# Antibody side chains at the surface of a DUF6894 protein

The surface covered by this antibody combined a helical stretch, neighbouring strands and several loops, with hydrophobic side chains lying among charged ones. It belonged to the target, a DUF6894 domain-containing protein from Rubellimicrobium, whose sequence here may represent a single domain.

Target sequence: MPRYFFNIEGGPYAESADGTDLKGPEEARAAAVTLAGEMLKGIDGQFWGEPEWRLHVTDQQGATACTLPITGTMGGA

Starting antibody Fv, heavy and light chains: VH: EVQLLESGGGLVQPGGSLRLSCAASGFAFSLFPMNWVRQAPGKGLEWVSSISASGSSTYYADSLKGRFTISRDNSKNTLYLQMNSLRAEDTAVYYCARELFGVLDIWGQGTLVTVSS VL: QSVLTQPPSASGTPGQRVTISCTGTSSILGDGKYVSWYQQLPGTAPKLLIYGNRHRYSGVPNRFSGSKSGTSASLAISGLRSEDFADYYCGTYDSSSRSTVFGGGTRLEIK

Co-folded model of the target and the binder:
């Protein structure tokens, strides 16, 4: 079963050294969305005005399976 | 809602064994590394063990000297800690905790293990 | 014998500000390392308060703040309230051992 590694770039999280066994790239993309959702639930409003974060997913060969950039833009009044 | 519930604690004699369980609900358990953390009465937090999301990698505090085994069953959303050759210094409340990118963001309420004659 | 050193106690009066320190070596808390802070109210499980040196976890009041400079981290609590009576732990992830390292804890008393 393929293994995928989930890392946050530009954000305040430790590098992950272990991976997750998933069926393929579709499941890896779904997992990325799930993990990003858990991160966003933990933020208390400090998200706005921060630099872009990226959830970067690689396979065992180091090839990128997906990148999920996460940013917010405050609107006018 | 996201919950972790430990069970399996109790009174055991030195040299005995116990198996702790942690039932997870409200989140995709199989995507998260999991941890056991213990706290002896009146003392601070001590990391015990961790296991990767898939269960393929396990890690232990050096103080355990191979007496504990962490495992998980992702089909049952359950984390386990098998504790063997128990000693008085293992007396503690044992917490399970979810790991999100190196941070322990969700904790259970703990289960008390007492090792005493 | 924690590799992260915290004062064993701290105190303040209602409405004041208190800081709790957490220091470690460069390998544990130096550049590229992130500190988290956990609050443990009497008789309860720990709860995440601060992650990533300065970010409040969801639901945490903004009177709690965190910072880190070099190998020293600090939790600040302003506008102290009686419900802030708790033990506070710093922690950091050690990627080489895949473990969480905790400080010894600081008991905050509100006088």
């Amino acid at each position: 079963m393929p293994r995928y590694f989930f890392n946050i770039e530009g954000g305040p999280y430790a590098e992950s050294a272990d991976g997750t066994d998933l069926k393929g790239p579709e499941e890896a993309r779904a997992a990325a969305v799930t993990l990003a959702g858990e991160m966003l639930k933990g933020i208390d409003g400090q998200f706005w005005g921060e630099p872009e974060w990226r959830l970067h997913v690689t396979d065992q060969q180091g090839a990128t399976a997906c990148t999920l950039p996460i940013t917010g833009t405050m609107g006018g009044a | 809602e996201v919950q972790l519930l430990e069970s399996g604690g109790g009174l055991v004699q030195p040299g005995g064994s116990l198996r702790l369980s942690c039932a997870a609900s409200g989140f995709a358990f199989s995507l998260f590394p999991m941890n056991w953390v213990r706290q002896a009465p009146g003392k601070g937090l001590e990391w015990v063990s961790s296991i990767s999301a898939s269960g393929s990698s396990t890690y232990y505090a050096d103080s355990l000297k191979g007496r504990f085994t962490i495992s998980r069953d992702n089909s049952k959303n359950t984390l386990y800690l098998q504790m063997n050759s128990l000693r008085a210094e293992d007396t503690a409340v044992y917490y399970c905790a979810r790991e999100l990118f190196g941070v322990l963001d969700i904790w259970g309420q703990g289960t008390l293990v007492t090792v005493s004659s | 014998q924690s590799v992260l050193t915290q004062p064993p106690s701290a105190s303040g009066t209602p409405g004041q500000r208190v800081t709790i320190s957490c220091t470690g070596t460069s390998s544990i808390l130096g550049d590229g390392k992130y500190v988290s802070w956990y609050q443990q109210l009497p008789g309860t499980a720990p709860k995440l308060l601060i992650y990533g040196n300065r970010h409040r976890y969801s639901g945490v009041p903004n009177r709690f703040s965190g910072s880190k400079s070099g190998t020293s981290a600090s939790l600040a609590i302003s506008g102290l309230r009686s419900e802030d009576f708790a033990d506070y732990y710093c922690g950091t992830y050690d990627s080489s051992s895949r473990s969480t390292v905790f400080g010894g804890g600081t008991r905050l008393e509100i006088k």

Residues are numbered sequentially along each chain, not by an antibody convention. All structures and outcomes described here were predicted by a model, not measured in a laboratory.

At the start, heavy CDR-H1 lay against the target helix around L35, and CDR-H2 faced target R3 and the loop around D18. CDR-H3 reached between the helix and target Y13, while the light chain covered the flanking loops. Each candidate was made from, and compared with, the template, meaning the best design up to that point.

## Candidate 1: heavy S54N/L100R

With heavy S54N/L100R, computed binding went down sharply. In the template, heavy S54 in CDR-H2 had rested against target D21, and heavy L100 in CDR-H3 against target E38 and M39. The candidate could not be placed reliably on the target, so its contacts were unknown. A charged arginine may have suited the methionine surface poorly, but the two swaps could not be judged separately.

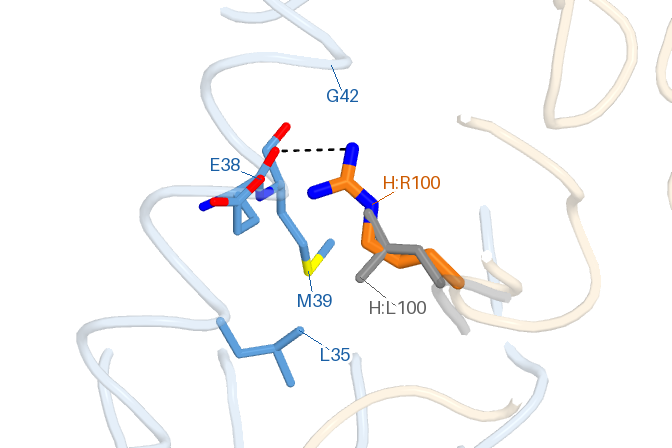
Heavy L100R near target L35, E38, M39 and G42, with the old side chain in gray, the new one in orange and target residues in blue. These views use one predicted model apiece and draw its polar contacts as dashes; the discussion ignores those that don't recur across predictions.

## Candidate 2: heavy L100V

Heavy L100V made the antibody far less likely to bind, by the model. Again, no dependable arrangement of the complex emerged. Valine is hydrophobic like leucine, but shorter and branched closer to the backbone. It plausibly lacked the reach to cover target E38 and M39, which suggested that size mattered here as well as hydrophobicity.

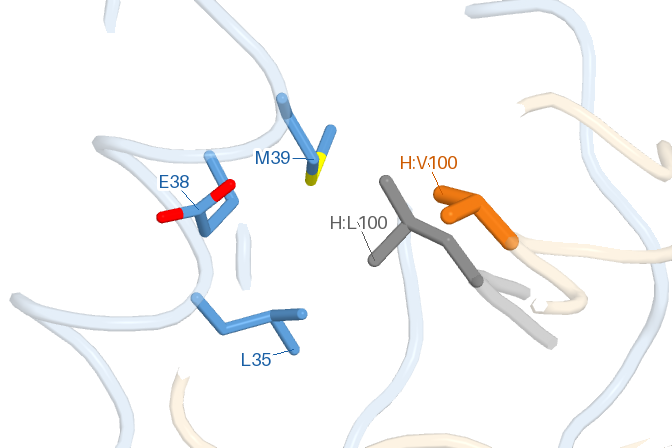
Heavy L100V beside target L35, E38 and M39.

## Candidate 3: heavy S52D/F101N

The predicted effect of heavy S52D/F101N was negative. In CDR-H2, heavy position 52 exchanged its contact with target D18 for a salt bridge to target R3. In CDR-H3, heavy F101 had nestled among target F6, I8, Y13, L35, M39 and L55, and formed a backbone hydrogen bond with target A14. The smaller, polar asparagine retained only I8 and Y13. Lost hydrophobic packing probably outweighed the new charge pair, although neither swap was tested alone.

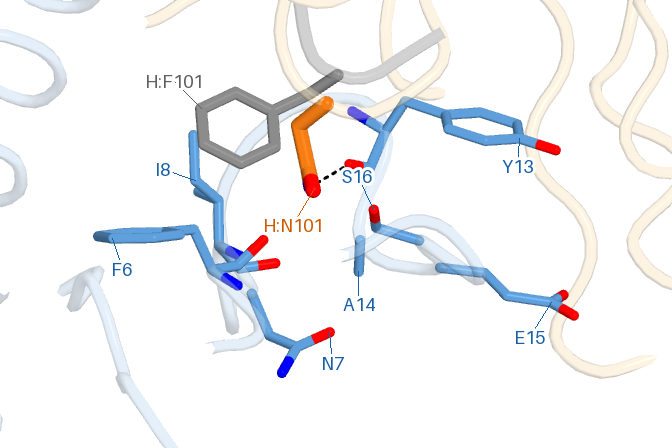
Heavy F101N with target F6, N7, I8 and the stretch from Y13 to S16.

## Candidate 4: light D31P

Light D31P left computed binding about the same. Neither aspartate nor proline at this CDR-L1 position made lasting contact with the target, which may explain why a stiffer backbone was tolerated. Elsewhere, heavy S54 gained a hydrogen bond to target D21, and heavy S52 lost contact with target D18. The template was retained.

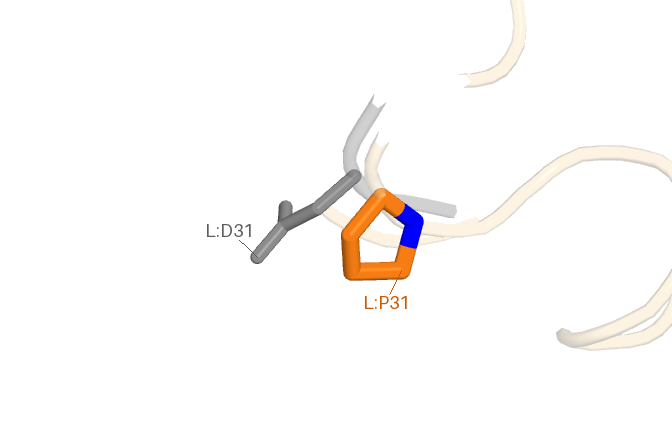
Light D31P, with no target residue close enough to be drawn.

## Candidate 5: light R54K

Neither a predicted gain nor a loss came from light R54K. The CDR-L2 arginine had formed a salt bridge with target E50, whereas lysine, despite its matching charge, found no stable partner. That bridge apparently contributed little, as is common for charge pairs that compete with water.

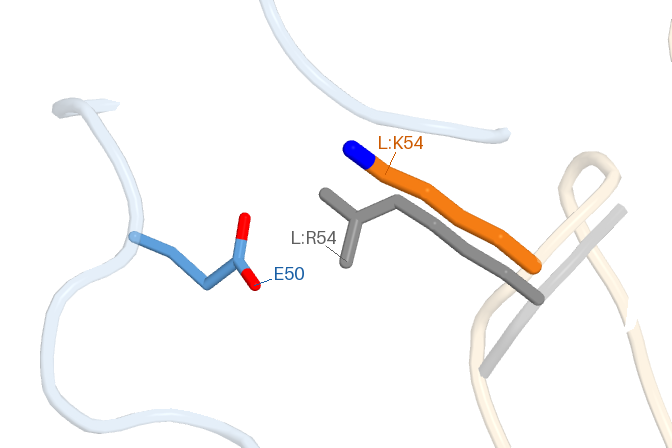
Light R54K beside target E50.

## Candidate 6: light R98W

Light R98W brought a predicted loss. In CDR-L3, the arginine had touched target A17 and formed a salt bridge with target D18. Tryptophan preserved the alanine contact but had no positive charge to offer the aspartate. This charge pair therefore seemed to matter more than the one to target E50.

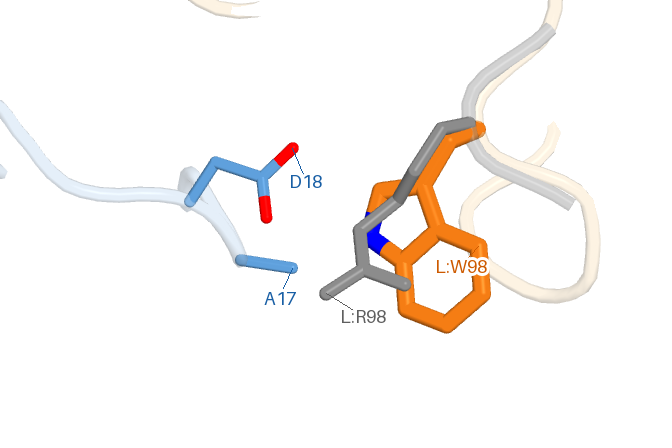
Light R98W next to target A17 and D18.

## Candidate 7: light H55S

After light H55S, the antibody was about as likely to bind, by the model. The CDR-L2 histidine had leaned on target P12, while the small serine only grazed target Q46. Heavy S54 gained a hydrogen bond to target D21, and heavy A53 left target T20. The histidine's contact appeared dispensable, and the template stayed unchanged.

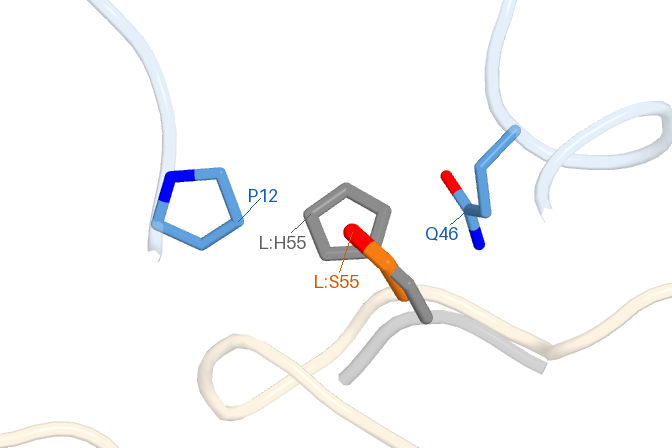
Light H55S with target P12 and Q46.

## Candidate 8: heavy S30Y/light R56H

The predicted effect of heavy S30Y/light R56H was neutral. In CDR-H1, a serine that had brushed target T20 became a tyrosine resting on target L22. In CDR-L2, histidine kept the backbone hydrogen bond to target Q46 and added packing against it. Meanwhile, heavy S57 gained a hydrogen bond to target D18, but heavy S52, A53 and Y59 lost packing on that loop. These changes may have cancelled, and neither swap was kept.

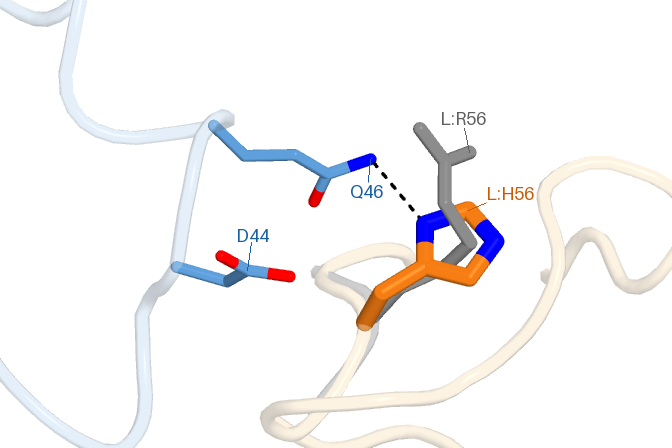
Light R56H near target D44 and Q46.

## Candidate 9: heavy A28S

Computed binding held steady with heavy A28S. Both alanine and serine at this CDR-H1 position only skimmed target T34, so the added hydroxyl had no evident role. Light R98 lost its contact with target A17, at no apparent cost.

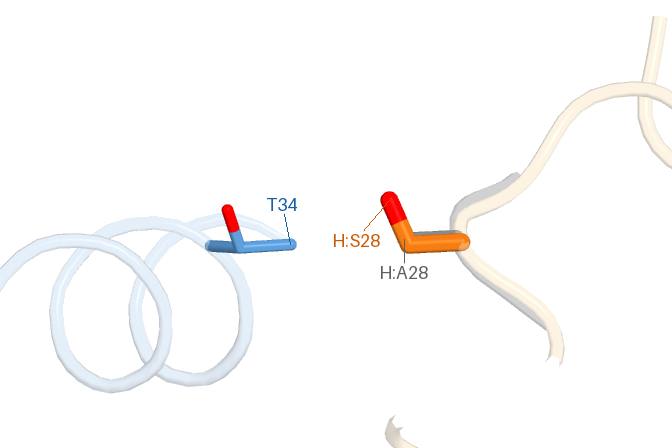
Heavy A28S beside target T34.

## Candidate 10: heavy R98W

Heavy R98W produced a large predicted loss. This arginine, at the base of CDR-H3, had formed a salt bridge with target E38 on the helix. With tryptophan in its place, the model could not settle on a binding position. The missing charge, the bulky ring or both could have been responsible.

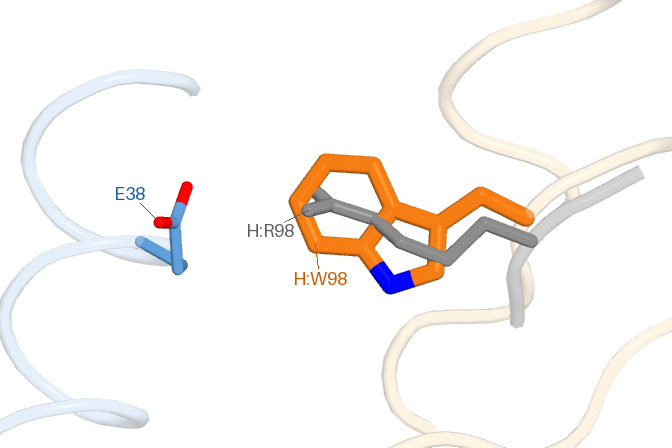
Heavy R98W next to target E38.

## Candidate 11: heavy G102E

With heavy G102E, computed binding went down. The CDR-H3 glycine had made only glancing contact with target A14. Glutamate pressed against that alanine, while light Y93 lost its own contact with it and heavy A53 left target T20. The larger, charged side chain may have crowded the junction of the two chains, or the loop may have needed glycine's flexibility.

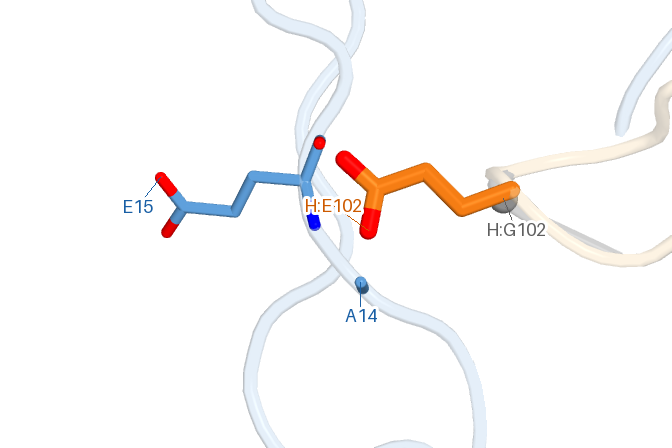
Heavy G102E near target A14 and E15.

## Candidate 12: heavy R98T

The predicted effect of heavy R98T was strongly negative. Threonine made no sustained target contact, so the salt bridge to target E38 was gone. Light Y93 also lost target A14, although heavy S54 gained a hydrogen bond to target D21. Since a small replacement and a bulky one had both fared badly, losing the long, positive arginine was the likeliest common cause.

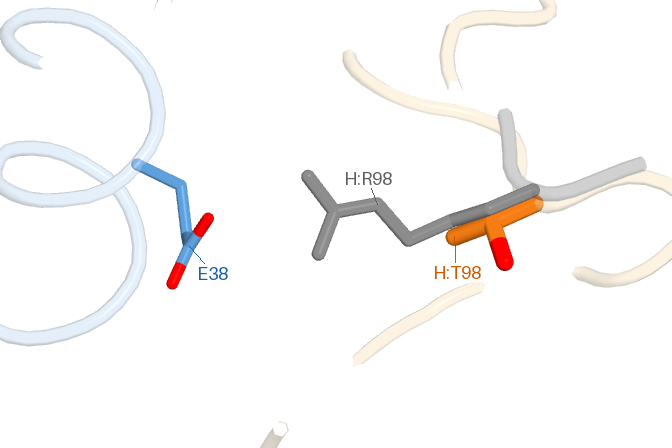
Heavy R98T beside target E38.

## Candidate 13: heavy F32D

Computed binding went down steeply with heavy F32D. The CDR-H1 phenylalanine had covered target L35 and E38. Aspartate gave up that packing and put a negative charge close to E38, while heavy A53 slipped off target T20. Charge repulsion and an uncovered leucine probably both contributed.

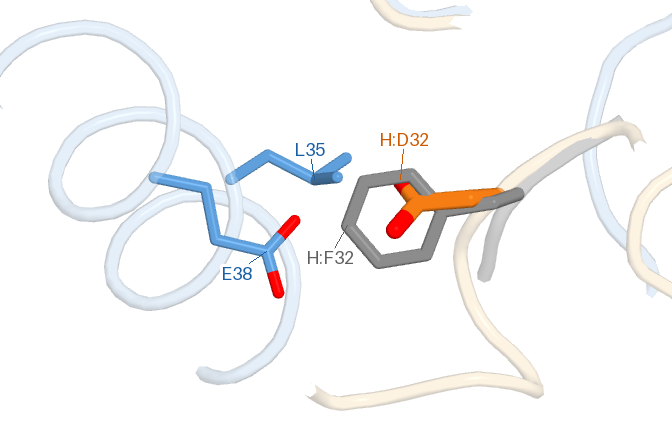
Heavy F32D with target L35 and E38.

## Candidate 14: heavy A28T/S56D

Heavy A28T/S56D gave a predicted gain. Threonine in CDR-H1 only brushed target T34, as alanine had. In CDR-H2, aspartate turned the serine's hydrogen bond to target R3 into a salt bridge, although it also lay near the like-charged target D21. Heavy A53 lost target T20, and light R98 lost target A17. The new charge pair was a plausible explanation, but it was never isolated. Both swaps entered the template.

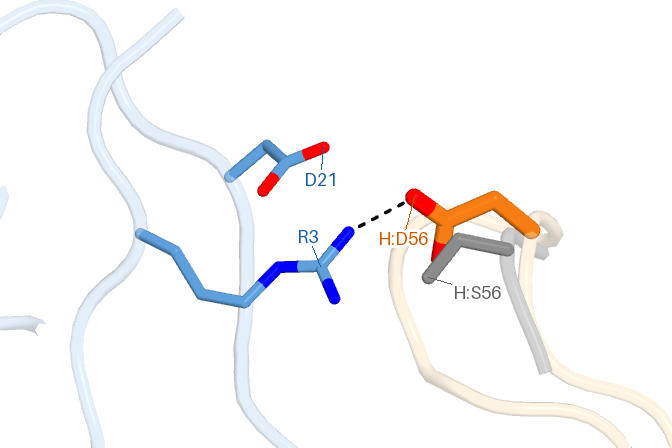
Heavy S56D near target R3 and D21.

## Candidate 15: light R56L/R98Y

Light R56L/R98Y left the antibody much less likely to bind, by the model. Leucine in CDR-L2 kept the backbone hydrogen bond to target Q46 and packed against it. Tyrosine in CDR-L3 touched target A17 and D18 but could not maintain the salt bridge, and heavy Y59 lost its packing on D18. Hydrogen bonds appeared from heavy S54 to target D21 and from light S58 to target D44. The lost bridge echoed light R98W, though the leucine may have added to the cost.

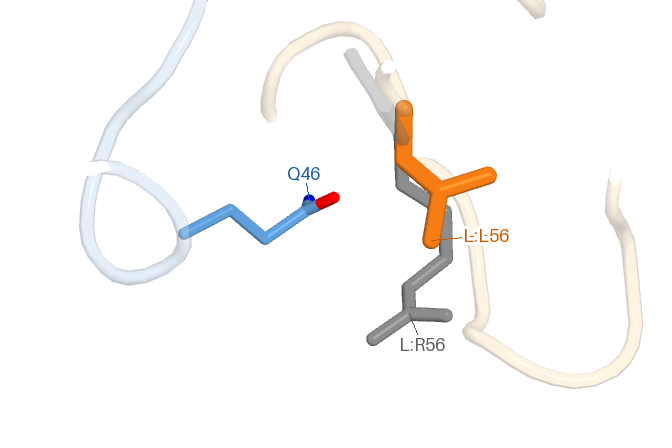
Light R56L beside target Q46.

## Candidate 16: heavy L100F

Computed binding went up with heavy L100F. Phenylalanine kept leucine's contacts with target E38 and M39 and extended to target I8 and Y13. Its neighbours adjusted: heavy F101 left target L35 and M39 but regained its backbone hydrogen bond with target A14, and heavy V103 left target Y13. The larger ring seemed to span the space from helix to strand, consistent with the poor showing of the shorter valine. This swap was carried forward.

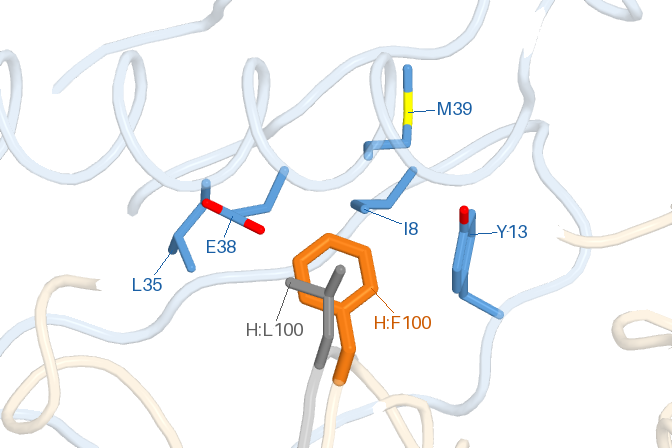
Heavy L100F among target I8, Y13, L35, E38 and M39.

## Candidate 17: light H55Y

The predicted effect of light H55Y was positive. Where histidine had touched only target P12, tyrosine also reached target I43, E50 and W53 and formed a hydrogen bond with E50. Nearby, light Y51 gained packing on target G42 and a hydrogen bond to the backbone of target I43. A longer ring tipped with a hydroxyl apparently used a surface that neither histidine nor serine could fill. This swap was also kept.

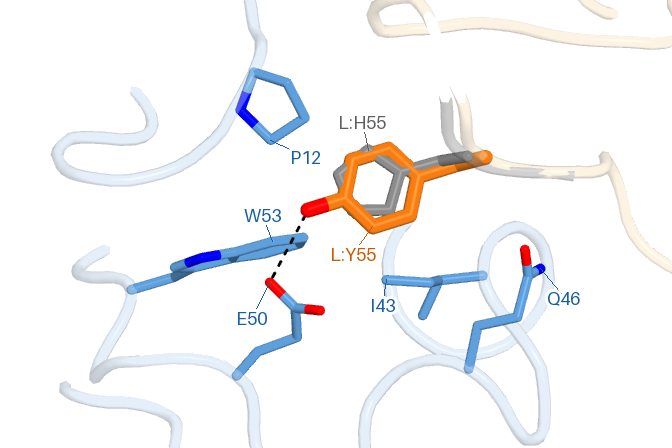
Light H55Y with target P12, I43, Q46, E50 and W53.

## The final design

The best design overall carried heavy A28T/S56D/L100F and light H55Y. By the model, it was far more likely to bind than the starting antibody, and its interface was predicted with confidence.

Final sequence: VH: EVQLLESGGGLVQPGGSLRLSCAASGFTFSLFPMNWVRQAPGKGLEWVSSISASGDSTYYADSLKGRFTISRDNSKNTLYLQMNSLRAEDTAVYYCAREFFGVLDIWGQGTLVTVSS VL: QSVLTQPPSASGTPGQRVTISCTGTSSILGDGKYVSWYQQLPGTAPKLLIYGNRYRYSGVPNRFSGSKSGTSASLAISGLRSEDFADYYCGTYDSSSRSTVFGGGTRLEIK

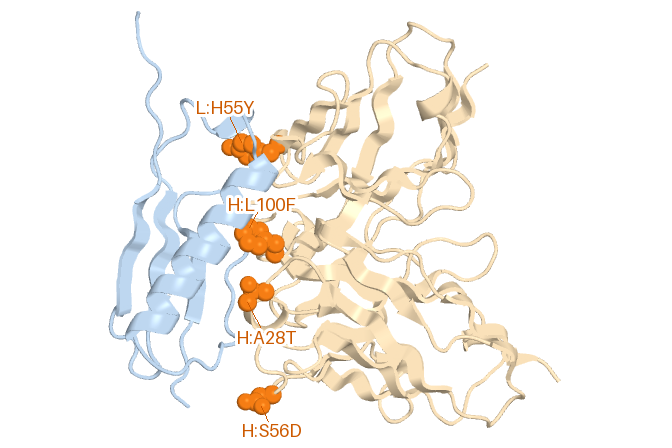
The whole final complex, with the target in pale blue, the antibody in pale orange and side chains that differ from the start as orange spheres.

## What this target asked of a binder

The predictions favored an aromatic core: phenylalanines at heavy 32 and 100 over target L35, E38 and M39, and probably another at heavy 101 against target F6, I8 and Y13. Tyrosine at light 55 extended the interface toward target I43, E50 and W53.

Around that core, they favored arginine at heavy 98 for target E38 and at light 98 for target D18. Aspartate at heavy 56, opposite target R3, was supported only as part of a pair of swaps. Light 31 and 54 and heavy 28 tolerated the changes tried.

The model argued against shortening heavy 100, placing an acid at heavy 32, replacing the glycine at heavy 102 with glutamate, or removing either arginine at position 98. Aromatic bulk was favored where it reached more hydrophobic surface, but did not make up for the salt bridges to target D18 and E38.